# Tuning an antibody against a streptococcal DUF1310 protein

A phenylalanine sits on a loop of our target, a DUF1310 family protein from Streptococcus, just after three acidic residues. The starting antibody Fv gathers both its heavy chain (HC) and light chain (LC) around that ring. All structures and binding effects here are model predictions, so experiments might show something different.

Target: MKLFLWILVGFLFFNSLSDRKKVKQLQARVKKLQKTTKGENQMSVLLKELIGSKAKIRFDEEFSIAYEYTILAVDEEWVKISRELANGEIETKLVRVDNIIDLSF

Starting antibody: VH: EVQLVQSGAEVKKPGESLKISCKGSGYGLNDLVIGWVRQMPGKGLEWMGLIDVEESVTEYSPSFQGQVTISADKSITTAYLQWSSLKASDTAMYYCARVNRKRGGALDSWGQGTLVTVSS VL: DIVMTQTPLSSPVTLGQPASISCRSSQSFSSEKSLRYLSWLQQRPGQPPRLLIYEVSNRFSGVPDRFSGSGAGTDFTLKISRVEAEDVGVYYCMQTLQYPLTFGGGTKVEIK

Computed backbone of the complex, before any changes:
Amino acid sequence: MKLFLWILVGFLFFNSLSDRKKVKQLQARVKKLQKTTKGENQMSVLLKELIGSKAKIRFDEEFSIAYEYTILAVDEEWVKISRELANGEIETKLVRVDNIIDLSF
Amino acid sequence: EVQLVQSGAEVKKPGESLKISCKGSGYGLNDLVIGWVRQMPGKGLEWMGLIDVEESVTEYSPSFQGQVTISADKSITTAYLQWSSLKASDTAMYYCARVNRKRGGALDSWGQGTLVTVSS
Amino acid sequence: DIVMTQTPLSSPVTLGQPASISCRSSQSFSSEKSLRYLSWLQQRPGQPPRLLIYEVSNRFSGVPDRFSGSGAGTDFTLKISRVEAEDVGVYYCMQTLQYPLTFGGGTKVEIK
């Protein structure tokens, strides 16, 4: 089971509160699923097409610079990327697709 | 504590090339990111772009893409701003500043500025 | 590009009186994480800029406590509780949320 789906399911299970609160949480869930499905479909599909290729990627964490990464593997929630650092070492990391704020190739 | 020292003022003619420098010193230089900022006479601050000095990775503001070159020499912890052909409209004060990634990209150390005057 | 709009353009102030500078962004800083990408700079006459406030409200080292920052969403404020002669200069907000990074147009603080 994908980690993102597990987290989403957990939020949905705790959605058994008052009717008003439940309606708000259902509305947020539908909006998030629509955004995630549309966004993940577009971004995940694009990233899957780029496996083996290089792309400049900027993440939503500390002030981020758009470094160039090789895309190694992609699923609906996660992307595995690598790049060669200036010292010759290979940095490899797994990041959430939702944390990408800029992509260019 | 990072300290930034820029090269001296320049008086140039249109069409001449120029490369100005920004040297970092002090402690904490291993993640140095240098931004360049233009201030035309009597005007506000304009972002030009940045460089990760260690990785030589740049970002340019669209207004300056293709107009200047940002580069670095990590062996002497120095960033550069370069024109291949100066115009009179390049007359300005040019600042370098350290982009502090752990403080949201705030510009927490500034060079003294390099005044570039381009006139016939 | 995110446009940062500062008001007022000029703020003449009597010594010892407060000053308040507004910065409005064209895009919302909608999450707590995005608030880290708003800062304030001071440029005294004839000097390079210096950092005053980072992450909306954090005073940088050596900045007097008469300076304070606040805001959320699209609206941010720098306040000087009691203006001193050394506070004369131009103040800029800056966003580091998106490339290209952008400054506000500046607000000149002067003594009346």
């Amino acid at each position: 089971m994908k980690l993102f789906l597990w987290i989403l399911v957990g939020f949905l299970f705790f959605n058994s509160l008052s009717d008003r609160k439940k309606v708000k949480q259902l509305q947020a869930r539908v909006k998030k699923l629509q955004k995630t499905t549309k966004g993940e479909n577009q971004m995940s599909v694009l990233l899957k097409e780029l496996i083996g290729s290089k792309a400049k990627i900027r993440f939503d964490e500390e002030f981020s610079i758009a470094y160039e990464y090789t895309i190694l593997a992609v699923d609906e929630e996660w992307v595995k990327i690598s790049r060669e650092l200036a010292n010759g070492e290979i940095e490899t990391k797994l990041v959430r697709v939702d944390n990408i704020i800029d992509l260019s190739f | 504590e990072v300290q930034l020292v820029q090269s001296g003022a320049e008086v140039k003619k249109p069409g001449e090339s120029l490369k100005i420098s920004c040297k970092g010193s002090g402690y904490g230089l291993n993640d140095l990111v240098i931004g360049w900022v233009r201030q035309m006479p009597g005007k506000g601050l304009e972002w030009m772009g940045l460089i990760d000095v260690e990785e030589s990775v740049t970002e340019y503001s669209p207004s300056f893409q293709g107009q200047v070159t940002i580069s670095a020499d990590k062996s002497i912890t120095t960033a550069y701003l370069q024109w291949s052909s100066l115009k009179a409209s390049d007359t300005a004060m040019y600042y370098c500043a350290r982009v502090n990634r752990k403080r949201g990209g705030a510009l927490d150390s500034w060079g003294q500025g390099t005044l570039v005057t381009v006139s016939s | 590009d995110i446009v940062m709009t500062q008001t007022p353009l000029s703020s003449p102030v009597t010594l010892g009186q407060p000053a308040s500078i507004s910065c409005r962004s064209s895009q919302s800083f909608s999450s707590e994480k995005s608030l880290r990408y708003l800062s304030w700079l001071q440029q005294r006459p004839g000097q390079p800029p210096r950092l005053l406030i980072y992450e909306v409200s954090n005073r940088f080292s050596g900045v007097p406590d008469r300076f304070s920052g606040s805001g959320a969403g699209t609206d941010f404020t720098l306040k000087i509780s009691r203006v001193e002669a050394e506070d004369v200069g131009v103040y800029y907000c800056m966003q580091t949320l998106q490339y290209p990074l952008t400054f506000g147009g500046g607000t000149k603080v002067e003594i009346k």

Antibody residues are labelled HC or LC and numbered sequentially along each chain; unlabelled residues belong to the target. Each trial mutates the parent sequence, meaning the best design so far.

Trial 1. Proline goes in place of LC Arg36, which grazes Glu62. In silico, this should leave affinity about the same. Proline makes no lasting target contact, and HC Lys102 loses its salt bridge to Glu62, suggesting that the bridge contributes little.

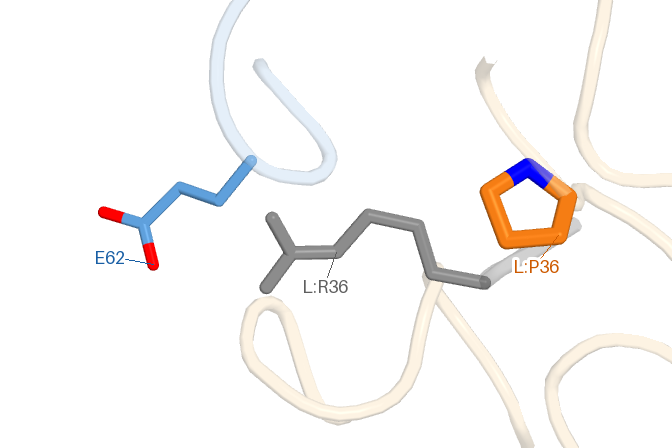
Proline in place of LC Arg36 near Glu62, with the old side chain gray, the new one orange and the target blue. Dashes in these pictures mark polar contacts in a single prediction; some don't hold up in repeat predictions, and the text doesn't count them.

Trial 2. Tryptophan goes in place of HC Glu55, which pairs with Arg83, hydrogen-bonds to the Ala86 backbone and rests against Tyr67, Leu85 and Ala86. The variant's predicted affinity decreases. No reliable bound arrangement emerges, plausibly because a bulky, neutral ring cannot replace the charge pair.

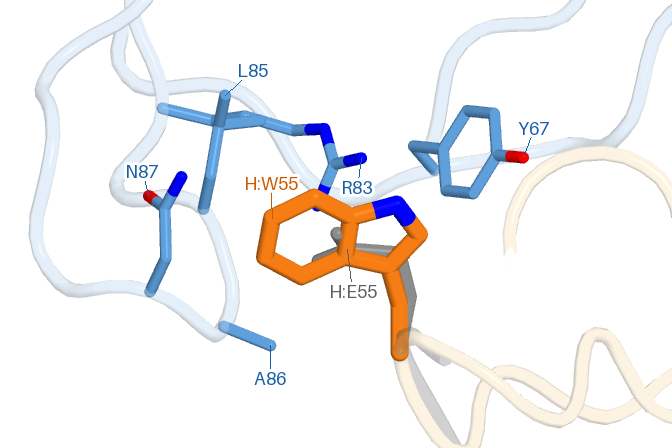
Tryptophan in place of HC Glu55, overlaid on the parent pose beside Tyr67, Arg83, Leu85 and Ala86.

Trial 3. Isoleucine goes in place of HC Val99, which touches Phe63. The predicted call is little change in binding. Isoleucine keeps that contact, so its extra carbon seems tolerated, while the HC Lys102 salt bridge disappears again.

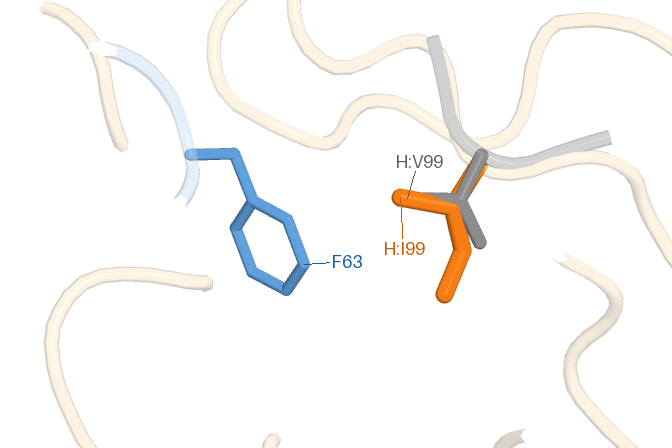
Isoleucine in place of HC Val99, beside Phe63.

Trial 4. Phenylalanine goes in place of HC Leu50, which contacts Phe63 and Ile65, and arginine in place of HC Lys102, the partner of Glu62. Computationally, this variant binds comparably to the parent sequence. The ring keeps both hydrophobic contacts, while arginine only brushes Glu62. New contacts nearby, including HC Arg101 against Ile65, bring no clear net gain.

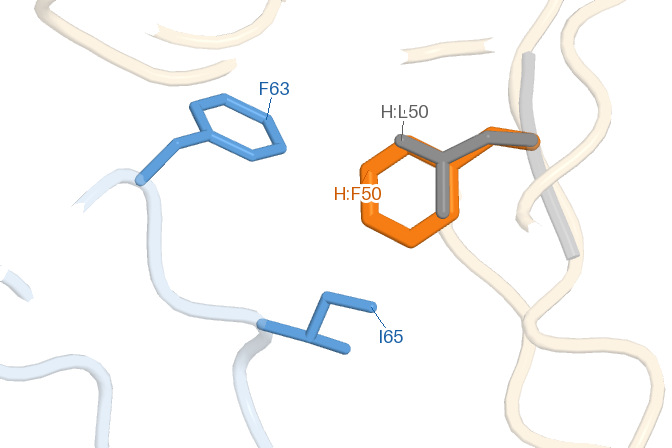
Phenylalanine in place of HC Leu50, beside Phe63 and Ile65.

Trial 5. Aspartate goes in place of HC Lys102, reversing the charge facing Glu62, and arginine in place of LC Gln98, which skims Arg58. The variant is predicted to be about as effective a binder as its parent. The arginine hydrogen-bonds to the backbone of target Ile101, and the aspartate sits near Glu62. Any repulsion between the acids appears small or offset.

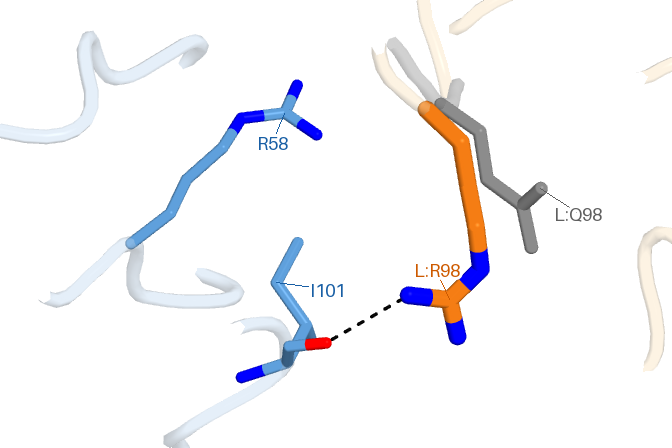
Arginine in place of LC Gln98, with target Arg58 and Ile101.

Trial 6. Alanine goes in place of HC Val57, which leans on Tyr67, again with arginine in place of LC Gln98. The bottom line is that predicted binding is essentially unaffected. Alanine still reaches Tyr67, the bond to target Ile101 returns, and the HC Thr58 backbone bonds to Lys56. Added hydrogen bonds may merely replace those made with water.

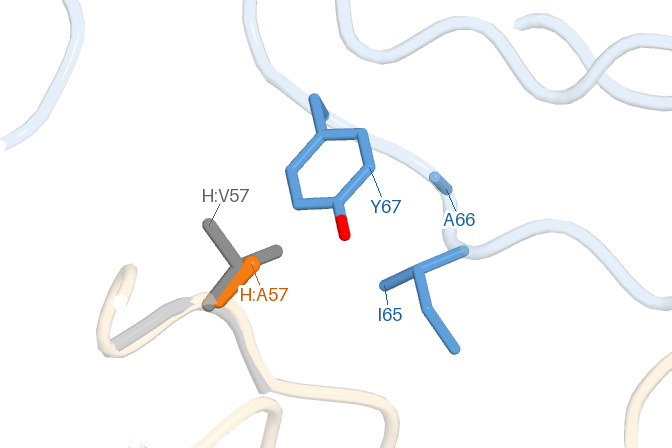
Alanine in place of HC Val57 near Ile65, Ala66 and Tyr67, with the parent overlaid on the new pose.

Trial 7. Tryptophan goes in place of HC Asp52, which lies against Tyr67 and hydrogen-bonds to it. In silico, this should lower affinity sharply. The antibody cannot be placed with confidence, perhaps because a large ring crowds a spot suited to a short polar group.

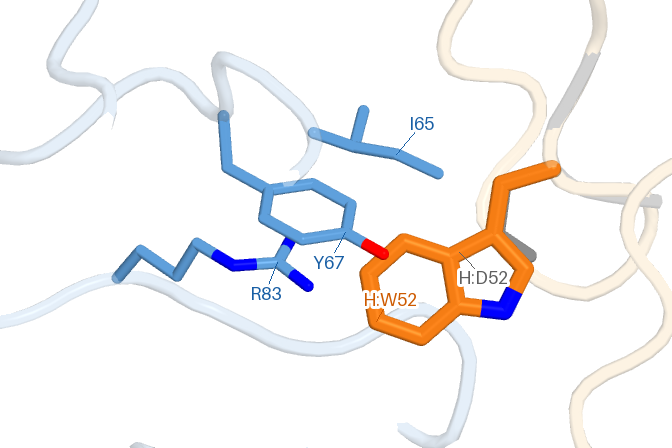
Tryptophan in place of HC Asp52, overlaid on the parent pose beside Ile65, Tyr67 and Arg83.

Trial 8. Phenylalanine goes in place of HC Arg101, and tryptophan in place of LC Tyr99. Both original residues touch Phe63. The arginine also hydrogen-bonds to Tyr67 and the Phe63 backbone, while the tyrosine contacts Arg58 and bonds to the Ser64 backbone. The variant's predicted affinity decreases. Both new rings reach Phe63, but those hydrogen bonds vanish and HC Leu50 leaves Phe63. Either mutation could be responsible.

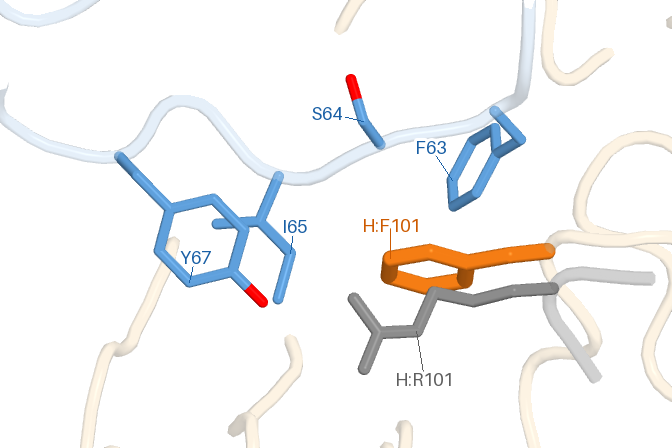
Phenylalanine in place of HC Arg101, with Phe63, Ser64, Ile65 and Tyr67.

Trial 9. Leucine goes in place of HC Val57, next to Tyr67, and phenylalanine in place of HC Gly104, which hardly reaches Phe63. The predicted call is reduced binding. Leucine spans Tyr67 and Ile65, and the ring meets Glu62, while HC Leu50 loses Ile65 and HC Lys102 loses its bridge. Added bulk at either position may disturb its neighbors.

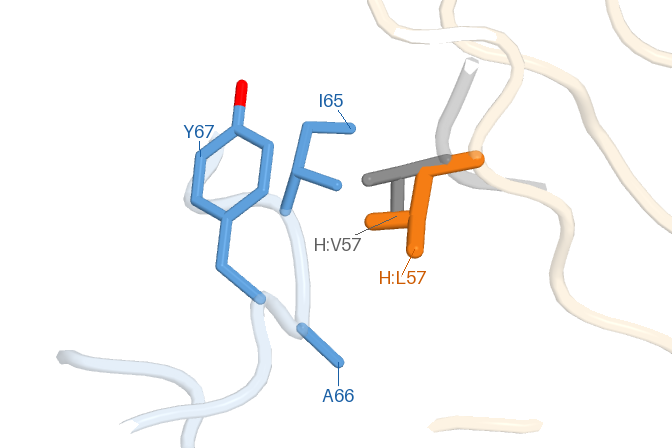
Leucine in place of HC Val57, with Ile65, Ala66 and Tyr67.

Trial 10. Arginine goes in place of LC Tyr37, which lightly brushes the loop from Asp60 to Phe63. Computationally, this variant binds more favorably, and it becomes the parent sequence. Arginine hydrogen-bonds to the backbones of Glu61 and Glu62, while HC Lys102 gives up its bridge. Positive charge suits this acidic loop, though removing tyrosine could itself be the benefit.

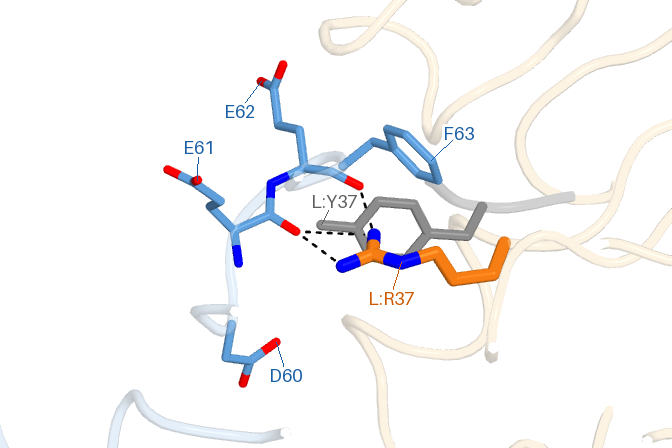
Arginine in place of LC Tyr37, beside Asp60, Glu61, Glu62 and Phe63.

Trial 11. Phenylalanine goes in place of HC Leu50, this time alone, against Phe63 and Ile65. The variant is predicted to bind about as well as the new parent. Both contacts persist, and LC Arg36 gains a bridge to Glu62 as some packing on Tyr67 and Leu85 is lost. Either hydrophobic side chain seems to serve.

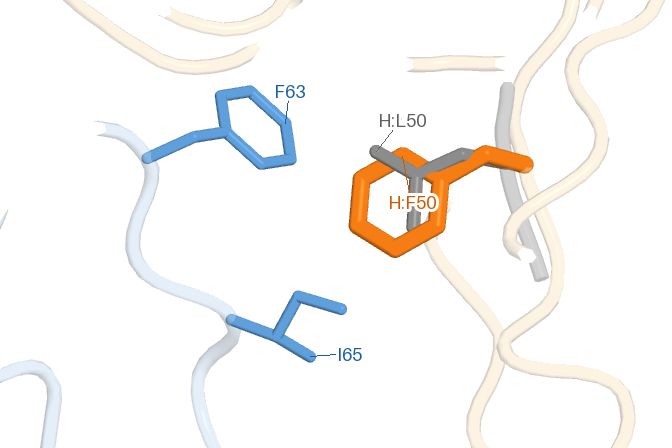
Phenylalanine in place of HC Leu50, with Phe63 and Ile65.

Trial 12. Phenylalanine goes in place of LC Leu101, another neighbor of Phe63. The bottom line is poorer predicted binding. The new ring touches Phe63, but HC Leu50 and LC Tyr99 no longer do, suggesting that it crowds the pocket.

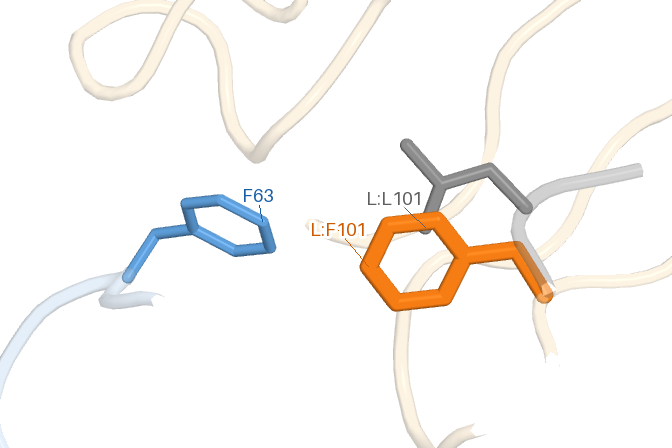
Phenylalanine in place of LC Leu101, beside Phe63.

Trial 13. Proline goes in place of LC Arg37, which bonds to the Glu61 and Glu62 backbones. In silico, affinity should hardly change. Proline has no stable target contact, so the earlier gain may owe more to losing tyrosine than to those bonds. The parent sequence keeps arginine.

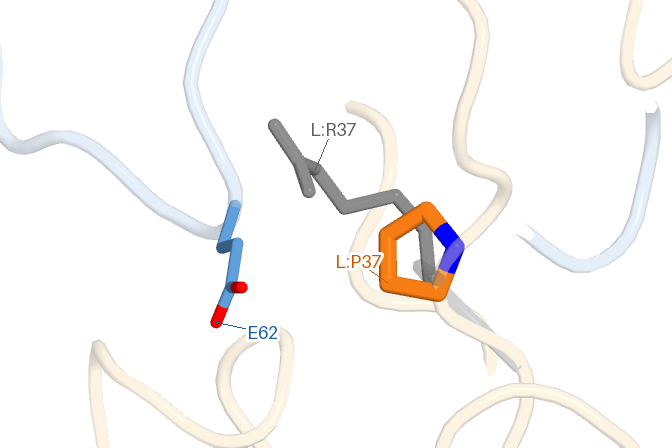
Proline in place of LC Arg37 near Glu62, with the parent overlaid on the new pose.

Trial 14. Glycine goes in place of HC Asp52, the partner of Tyr67, and arginine in place of LC Tyr99, which contacts Arg58, Phe63 and Ser64. The variant's predicted affinity falls steeply. Glycine loses Tyr67, and HC Glu55 slips off Leu85 and Ala86. Arginine keeps Phe63 and Ser64 but brings positive charge close to Arg58. Lost contacts and repulsion could both contribute.

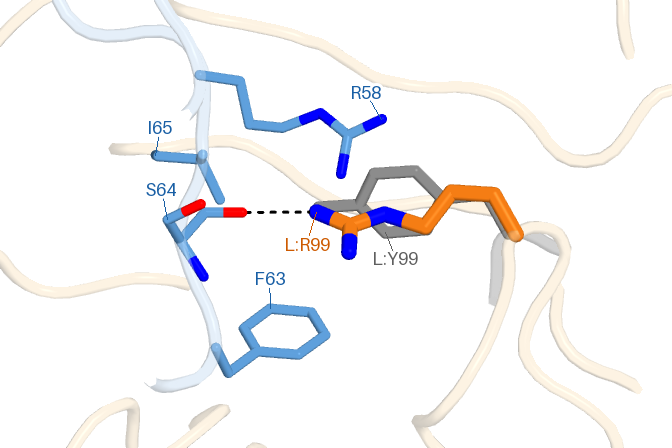
Arginine in place of LC Tyr99 near Arg58, Phe63 and Ser64, with the parent overlaid on the new pose.

Trial 15. Histidine goes in place of LC Lys33, which rests on Asp60. The predicted call is no appreciable effect on binding. Histidine touches both Asp60 and Glu61, so a full positive charge seems optional here.

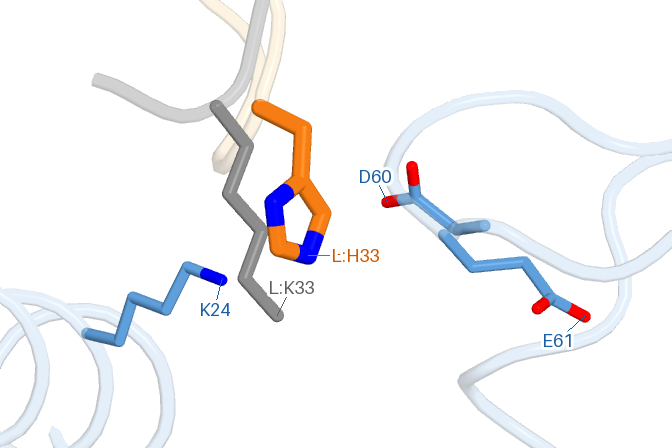
Histidine in place of LC Lys33 near Asp60 and Glu61, with the parent overlaid on the new pose.

Trial 16. Serine goes in place of HC Glu55, the partner of Arg83, and methionine in place of HC Arg101, which touches Phe63 and bonds to Tyr67. The variant is predicted to be a far weaker binder than its parent. Its position on the target is uncertain. Losing both polar anchors is a plausible cause, though their shares cannot be separated.

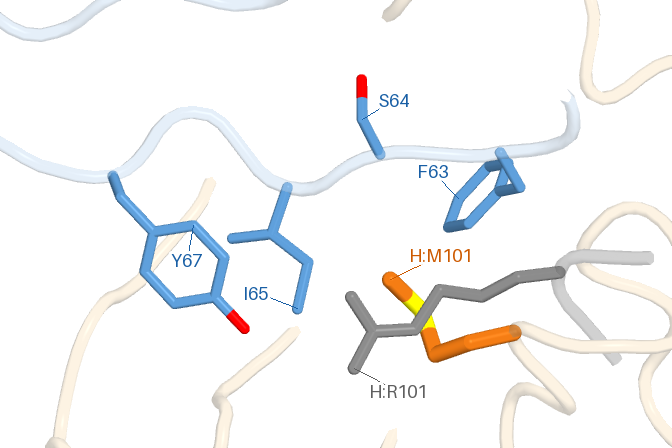
Methionine in place of HC Arg101, with Phe63, Ser64, Ile65 and Tyr67.

Trial 17. Leucine goes in place of LC Arg37, which bonds to the acidic loop's backbone, and tryptophan in place of LC Leu101, beside Phe63. The bottom line is poorer predicted binding. Leucine meets Glu62 and tryptophan meets Phe63, while HC Leu50 and LC Tyr99 lose Phe63. This resembles the suspected crowding in trial 12, although the leucine may also matter.

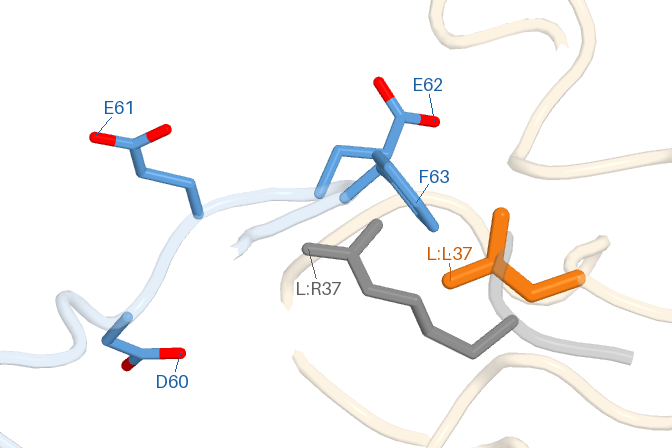
Leucine in place of LC Arg37, beside Asp60, Glu61, Glu62 and Phe63.

Trial 18. Tyrosine goes in place of HC Gly104, which grazes Glu62 and Phe63, and valine in place of LC Thr96, which contacts Phe63. Computationally, this variant binds more favorably than the parent sequence, and both mutations are kept. Tyrosine lies against Glu62, and valine gives Phe63 a nonpolar neighbor. HC Glu59 gains a salt bridge to Arg58 and contacts with Ile65 and Ala66, while LC Tyr99 releases Phe63 and Ser64. Better packing may explain the gain, but neither mutation is tested alone.

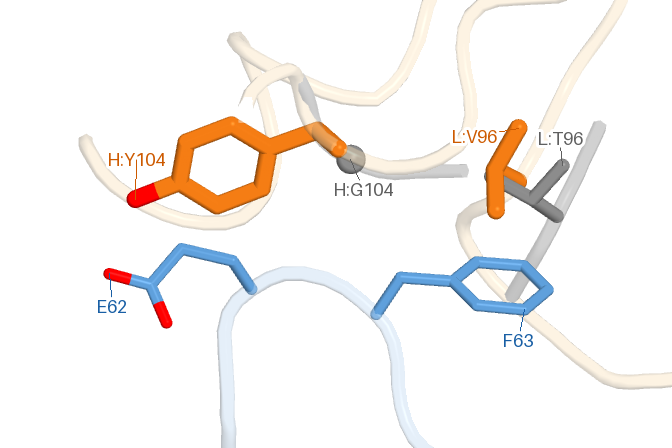
Tyrosine in place of HC Gly104 and valine in place of LC Thr96, with Glu62 and Phe63.

The best design comes from trial 18 and carries LC Arg37, LC Val96 and HC Tyr104. Its predicted binding is far better than the starting antibody's, with moderate confidence in the modelled interface.

Final antibody: VH: EVQLVQSGAEVKKPGESLKISCKGSGYGLNDLVIGWVRQMPGKGLEWMGLIDVEESVTEYSPSFQGQVTISADKSITTAYLQWSSLKASDTAMYYCARVNRKRYGALDSWGQGTLVTVSS VL: DIVMTQTPLSSPVTLGQPASISCRSSQSFSSEKSLRRLSWLQQRPGQPPRLLIYEVSNRFSGVPDRFSGSGAGTDFTLKISRVEAEDVGVYYCMQVLQYPLTFGGGTKVEIK

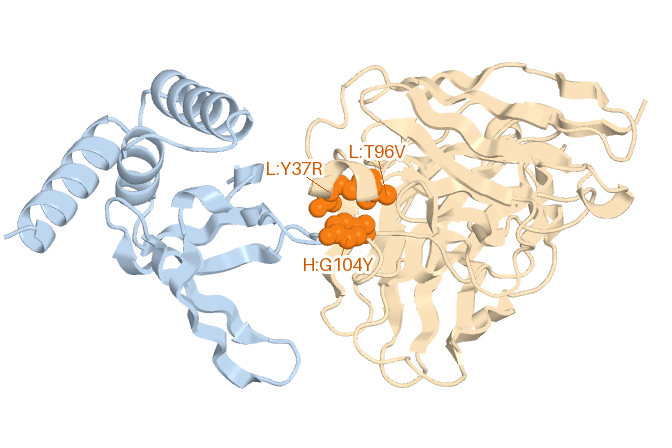
The final complex, with the target pale blue, the antibody pale orange and the mutated side chains as orange spheres.

So what does this target want? Around Phe63, the predictions favor a hydrophobic pocket with carefully sized walls: leucine or phenylalanine at HC 50, valine or isoleucine at HC 99, and leucine rather than an aromatic ring at LC 101. Valine at LC 96 is favored together with tyrosine at HC 104. Along the acidic loop, arginine or proline at LC 37 is preferred to tyrosine, and a salt bridge to Glu62 looks dispensable.

Toward Tyr67 and Arg83, the predictions favor keeping the acids HC Asp52 and HC Glu55 and avoiding tryptophan at either position. On the less direct evidence of paired mutations, they also favor retaining HC Arg101 and LC Tyr99, keeping HC 57 small, and avoiding a positive charge at LC 99, next to the target's Arg58.